The starting design is a 71-residue minibinder modelled against CadC, the cadmium resistance transcriptional regulatory protein of Lactococcus lactis subsp. lactis. Its first helix lies across the target, its opening loop reaches a target strand, and its second helix touches down near the chain's end.

Target sequence: MNNEICEITCIHEDKVNRAKSKLANFDTPSVSGFFKILSDENRLKIVHALVHEDELCVCDIANIIDASVATTSHHLNSLKKLGVVDSHKDGKLVYYFIKNIKILNLMELGVNFKEEVLA

Starting binder: NDDDDDGGNSPARRRRRARLRRLKRIVLAHFAKIRELRKRYKAAGGDKELKRKLMRMIKKHQAKAQAVLDQ

Predicted starting complex, target first:
């Protein structure tokens, strides 16, 4: 049987085993869930607005992103569950603010990622 | 009751929010400087000495922002 080169495996077991070992210590579901929540364009608009304001009420956020109050509240709840934002009441209004300022670093990286990599 | 603790408005929570706002402003200021320095880096063309200087300044601001984020 000649010319079976296409059937020859190119598996480098040492590299594969090292990668599997490192992967076992990486919380893929949590990291994937984090990025999935932040991949939504409206949720990114909300985060951007809250980065640049001290706090915003739900109605103002809804007007900023051109969405219904109901839709906006669902986004804010998702961001709150992720720990990105928190809320407090002041009178009849509920205000949201950035809870974990590390999100600023992620937003900055996202913006710079589209820029040309420096030679 | 001057110290009403409803809706996330306790004195401790108000102080925490105020601290978060201050730290956020500091980080944003460093990011604005980094953004400006990156524009200058891209515009520097083949000037390797200028690019090296700009990259050093970028790394300085990155370290300062990270120190705030680690608080």

The binder's Leu23, Val27, Leu28, Phe31 and Leu69 cover a patch built around the target's Val51, Ile101 and Leu104, while binder Lys24 hydrogen-bonds to the backbone of target Leu50, Val51 and Glu53. Binder Arg25 and Arg35 form salt bridges with target Asp54 and Glu108, respectively, and the loop meets target His88 and Lys89. All structures and binding outcomes here come from computation rather than experiment. Each candidate is made from the reference, the best design so far, and its swaps are kept only if it replaces that reference.

The pair R35H and Y41W is expected to leave affinity for the target about intact. His35 gives up the salt bridge to target Glu108, while Trp41 reaches target Leu118 from a position that had no lasting contact. The loss and the gain may offset each other, or neither may matter much.

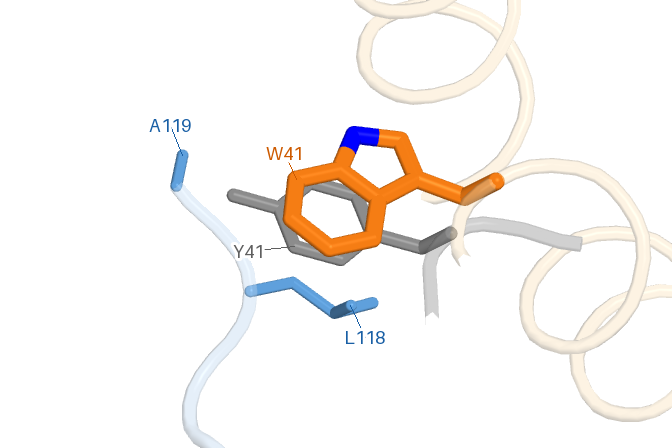
The Y41W swap beside target Leu118 and Ala119, with the old side chain gray, the new one orange and target residues blue. In every panel, a dashed line is a polar contact in that particular model; a bond that most other predictions lack is treated as absent in the text.

Under L23W and F31I, predicted affinity moves downward. Trp23 rests on target Ile101 as leucine did, but Ile31 keeps only target Leu104 and Glu108, losing Asn105. Binder Arg25 also loses its bridge to target Asp54. A short branched chain plausibly covers this surface less well than a ring, although the bulky tryptophan could share the blame.

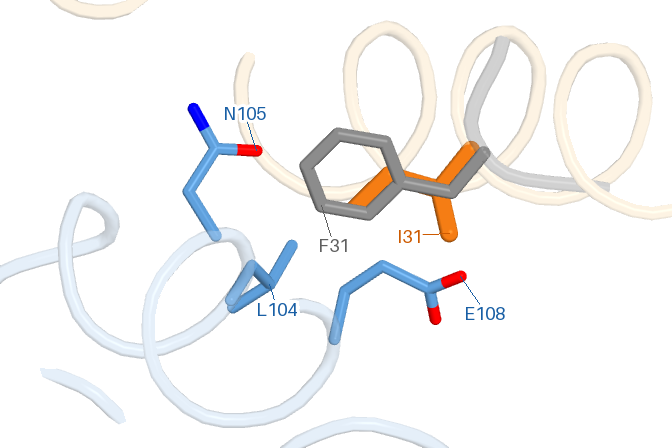
The F31I swap with target Leu104, Asn105 and Glu108.

With R22A and L23M, the binder is predicted to hold the target much as before. Position 22 has no settled partner in either form, and methionine, flexible and nonpolar, takes over leucine's contact with target Ile101.

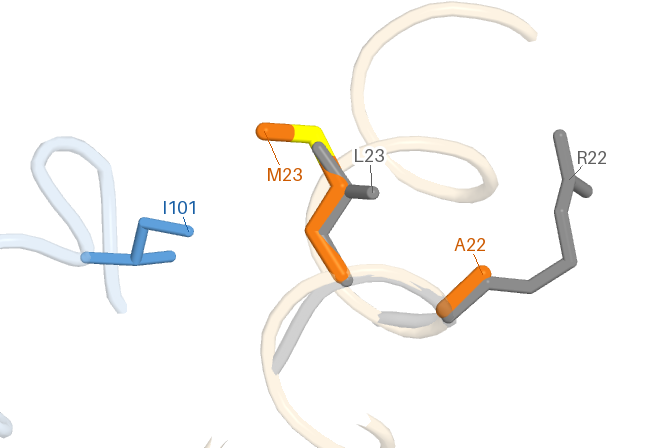
The L23M and R22A swaps, shown with target Ile101.

The variant carrying R21I and F31Y is a stronger predicted binder and becomes the reference. The partners are unchanged: Ile21 lies against target Asp54, and Tyr31 against target Leu104, Asn105 and Glu108. Contacts alone therefore do not explain the gain. Isoleucine has less flexibility to lose on binding than arginine, and tyrosine adds a hydroxyl able to hydrogen-bond, so either could contribute.

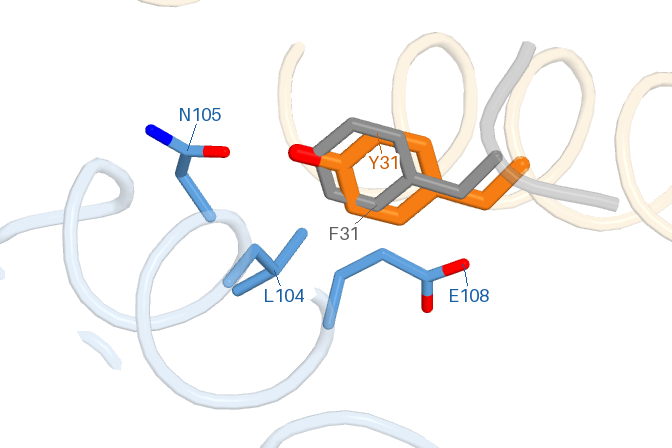
The F31Y swap with target Leu104, Asn105 and Glu108.

Introducing R17L and K42R is expected to lower affinity. In the reference, binder Arg17 lies against target His88 and Phe97 and hydrogen-bonds to the histidine; leucine keeps only Phe97. Arg42 merely grazes target Glu115, with which lysine formed a salt bridge. The binder's Gly7 and Asn9 also lose their hydrogen bonds to the target strand, suggesting that Arg17 may help seat the loop.

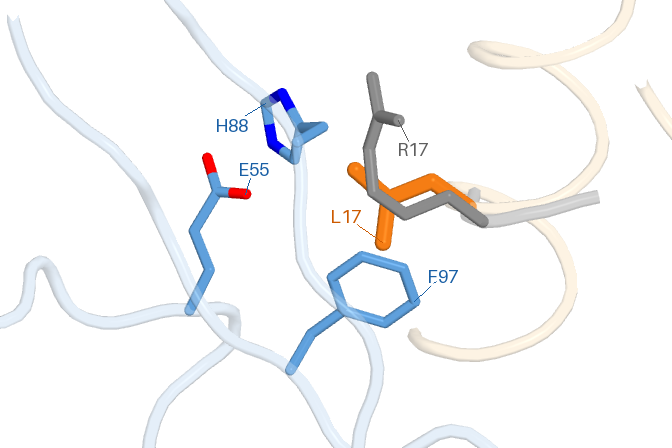
The R17L swap with target Glu55, His88 and Phe97.

Under D4N and G7Q, computed affinity hardly moves. Position 4 remains without a stable contact. Gln7 only brushes target His88 and Lys89, giving up glycine's backbone hydrogen bond to the latter. New salt bridges, from binder Arg13 to target Asp86 and from binder Arg17 to target Glu55, may compensate.

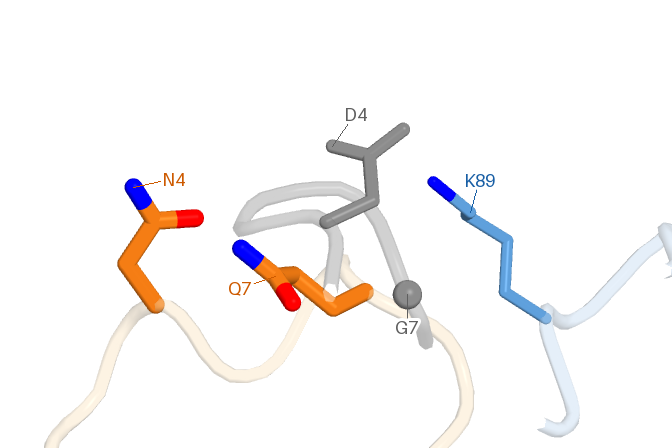
The G7Q and D4N swaps, shown with target Lys89.

With D2N and Y31W, the binder is predicted to bind slightly less avidly. Asn2, like the aspartate before it, only skims the target. Trp31 retains target Leu104 and Glu108 but loses Asn105. The binder also shifts in its site, and its Gly7 loses the backbone bond to target Lys89. The larger ring may fit less comfortably, though its effect is not isolated.

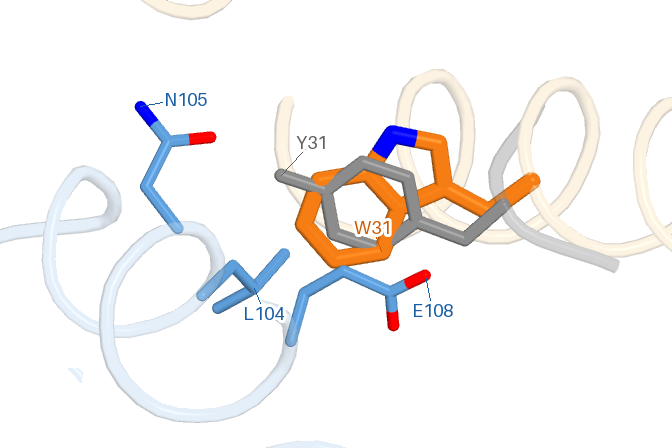
The Y31W swap with target Leu104, Asn105 and Glu108.

The L23R and R38K variant is much like the reference in predicted binding. Arg23 still leans on target Ile101, presumably through the nonpolar stem of its side chain. At binder position 38, arginine's salt bridge with target Glu116 gives way to lysine's with Glu115, plus contact with target Leu118. Any benefit may be cancelled elsewhere, as binder Asn9 loses its bond to target His88 and binder Leu20 leaves target Lys99.

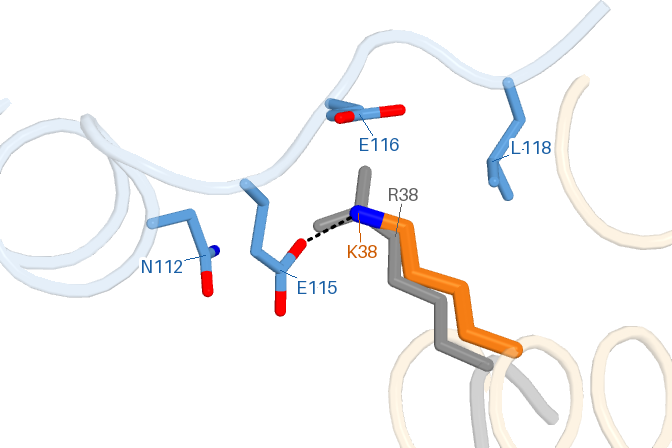
The R38K swap with target Asn112, Glu115, Glu116 and Leu118.

Together, D6P and G7D are expected to raise affinity, and this candidate becomes the reference. Asp7 keeps the backbone hydrogen bond to target Lys89 and adds packing against that residue, whose positive charge suits an acidic neighbour. Pro6 makes no lasting contact but may stiffen the loop, as may the removal of glycine. Binder Arg13 also gains a salt bridge with target Asp86.

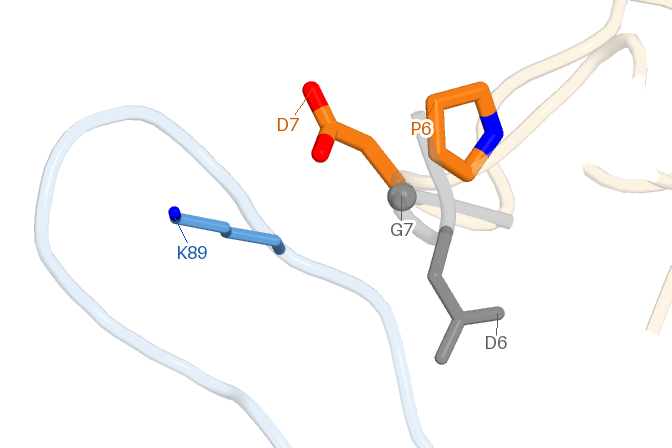
The G7D and D6P swaps, shown with target Lys89.

Under L20M and Y31F, modelled affinity falls. Met20 preserves leucine's contact with target Lys99. Phe31 touches target Leu104 and Glu108, as tyrosine does in this reference, and adds Asn105. The contacts offer no clear cause, leaving both the missing hydroxyl and the more flexible methionine as possibilities.

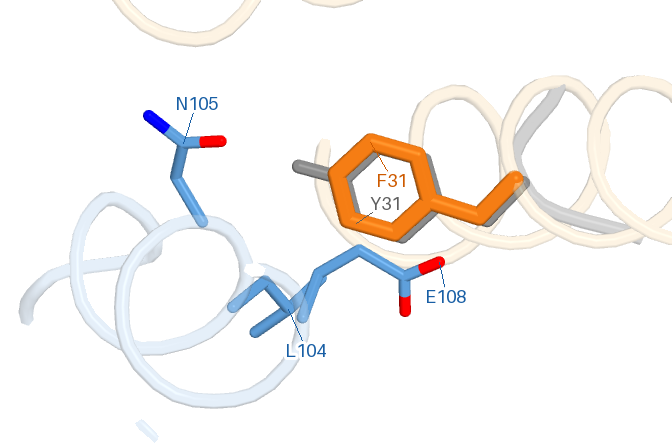
The Y31F swap with target Leu104, Asn105 and Glu108.

With D7G and Y31F, the binder is predicted to bind less avidly. Gly7 retains the backbone bond to target Lys89 but loses the packing, and binder Arg13 parts from target Asp86. Phe31 again meets target Leu104, Asn105 and Glu108. Two setbacks sharing Y31F suggest that the hydroxyl is useful, although neither tests it alone.

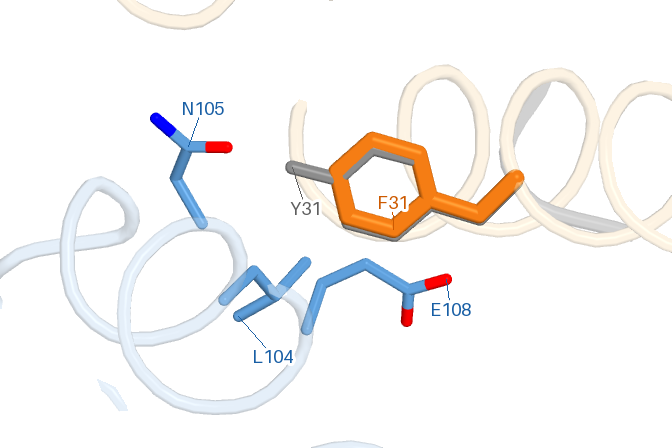
Target Leu104, Asn105 and Glu108 around the Y31F swap.

The D7N and R25K variant is about level with the reference in computed binding. Asn7 keeps both the backbone bond and the packing at target Lys89, so a negative charge seems dispensable here. Lys25 maintains the salt bridge to target Asp54, as befits an exchange of one basic residue for another.

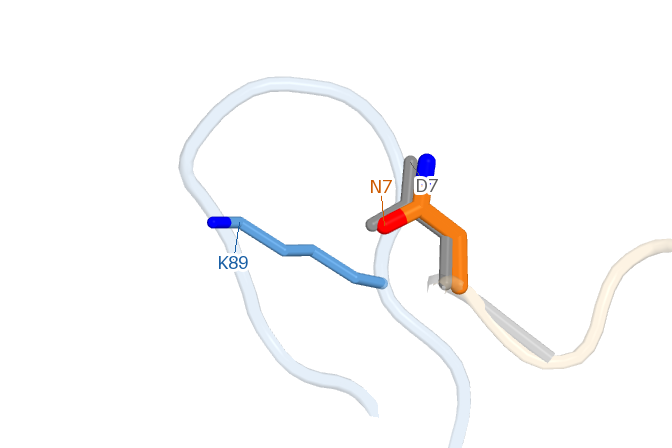
The D7N swap beside target Lys89.

Combining R25K with R38K is expected to raise affinity, and both swaps pass into the reference. Lys25 again pairs with target Asp54. Lys38 forms a salt bridge with target Glu115, whereas arginine in the outgoing reference only grazes target Glu108 and Asn112. The new bridge is a plausible cause, but it also appeared alongside L23R without a net gain, so its value probably depends on the surrounding sequence.

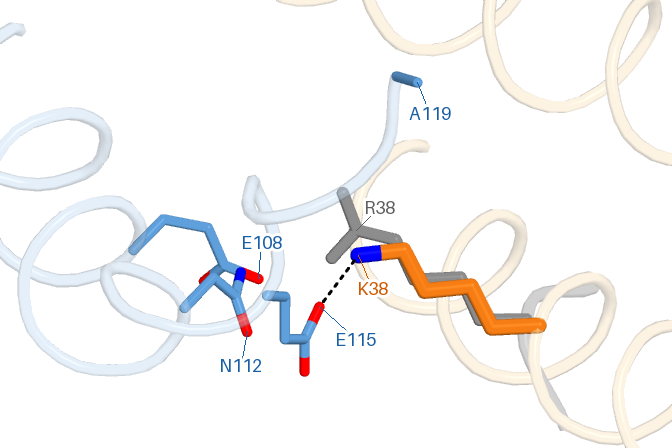
The R38K swap with target Glu108, Asn112, Glu115 and Ala119.

Under I21A and K38N, predicted affinity moves downward. Ala21 still touches target Asp54, though with less surface to offer. Asn38, short and neutral, loses the bridge to target Glu115 and scarcely reaches Glu116 and Leu118. Losing that charge pair may account for the decline, together with contacts lost at target Ile98 and Lys99.

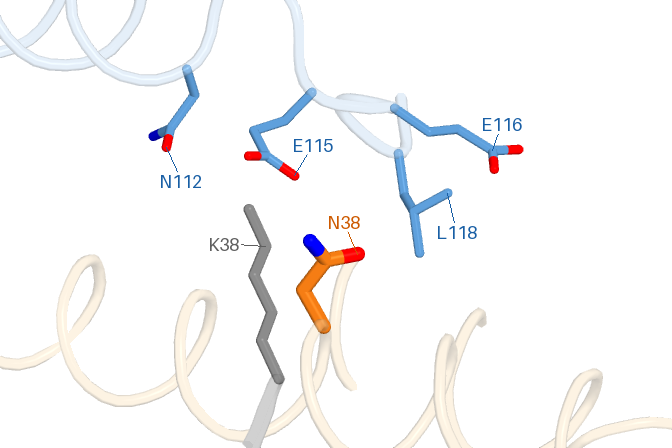
The K38N swap with target Asn112, Glu115, Glu116 and Leu118.

The G8T and I21K variant is a far weaker predicted binder than the reference. Lys21 gains a salt bridge with target Asp54, but binder Lys25 loses its own, as though the two compete. Thr8 lacks glycine's light touch on target His88, and binder Asp7 abandons target Lys89 for Gly91. Glycine may allow a loop shape that branched threonine resists; the two disturbances cannot be weighed separately.

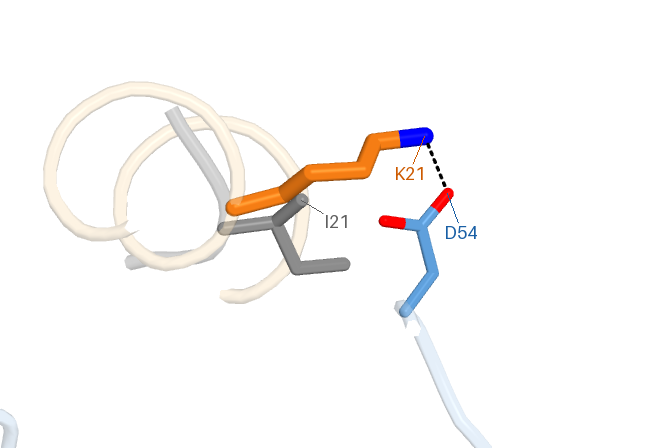
The I21K swap beside target Asp54.

The pair R16K and R52A is expected to leave affinity essentially intact, so the reference stands. Neither binder position has a persistent target contact before or after, which fits the lack of effect.

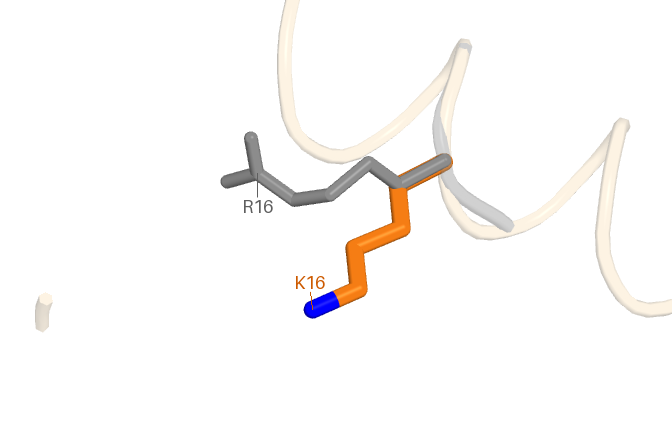
The R16K swap, with no target residue near enough to be drawn.

The best design overall carries D6P, G7D, R21I, R25K, F31Y and R38K. It is predicted to bind far better than the starting design, with moderate confidence in the modelled interface.

Final binder: NDDDDPDGNSPARRRRRARLIRLKKIVLAHYAKIRELKKRYKAAGGDKELKRKLMRMIKKHQAKAQAVLDQ

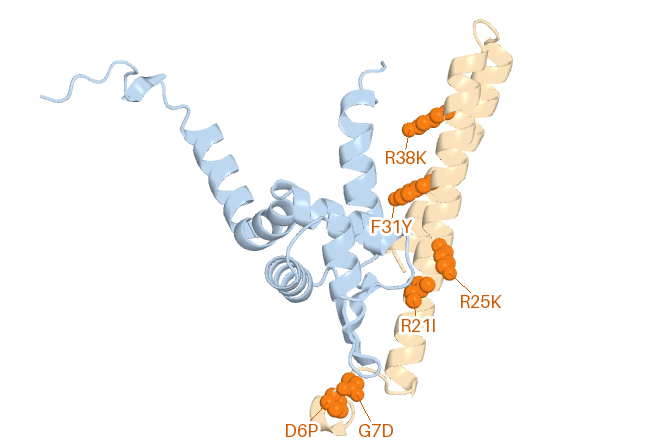
The final complex, with the target pale blue, the binder pale orange and side chains that differ from the start as orange spheres.

The predictions favor a binder that covers target Val51, Ile101 and Leu104 with nonpolar surface from positions 23, 27, 28 and 69, while its Lys24 bonds to the target backbone. Of these, only position 23 was varied, and it appears to accept methionine or arginine. Tyrosine is preferred at binder position 31, where in the final model it rests on target Leu104 and Glu108 and hydrogen-bonds to the backbone of Asn105.

Around this core, the favored binder offers Ile21 and a basic residue at 25 to target Asp54, Lys38 to target Glu115, Leu20 to target Lys99, and Arg17 to target His88 and Phe97. Its loop holds the target strand at Lys89 with aspartate or asparagine at 7, set among Pro6, Gly8 and Asn9. Because every swap was tested in a pair, the cautions are inferences: avoid replacing the binder's Tyr31, putting short neutral residues at 17 or 38, adding a competing lysine at 21, or placing a branched side chain at 8.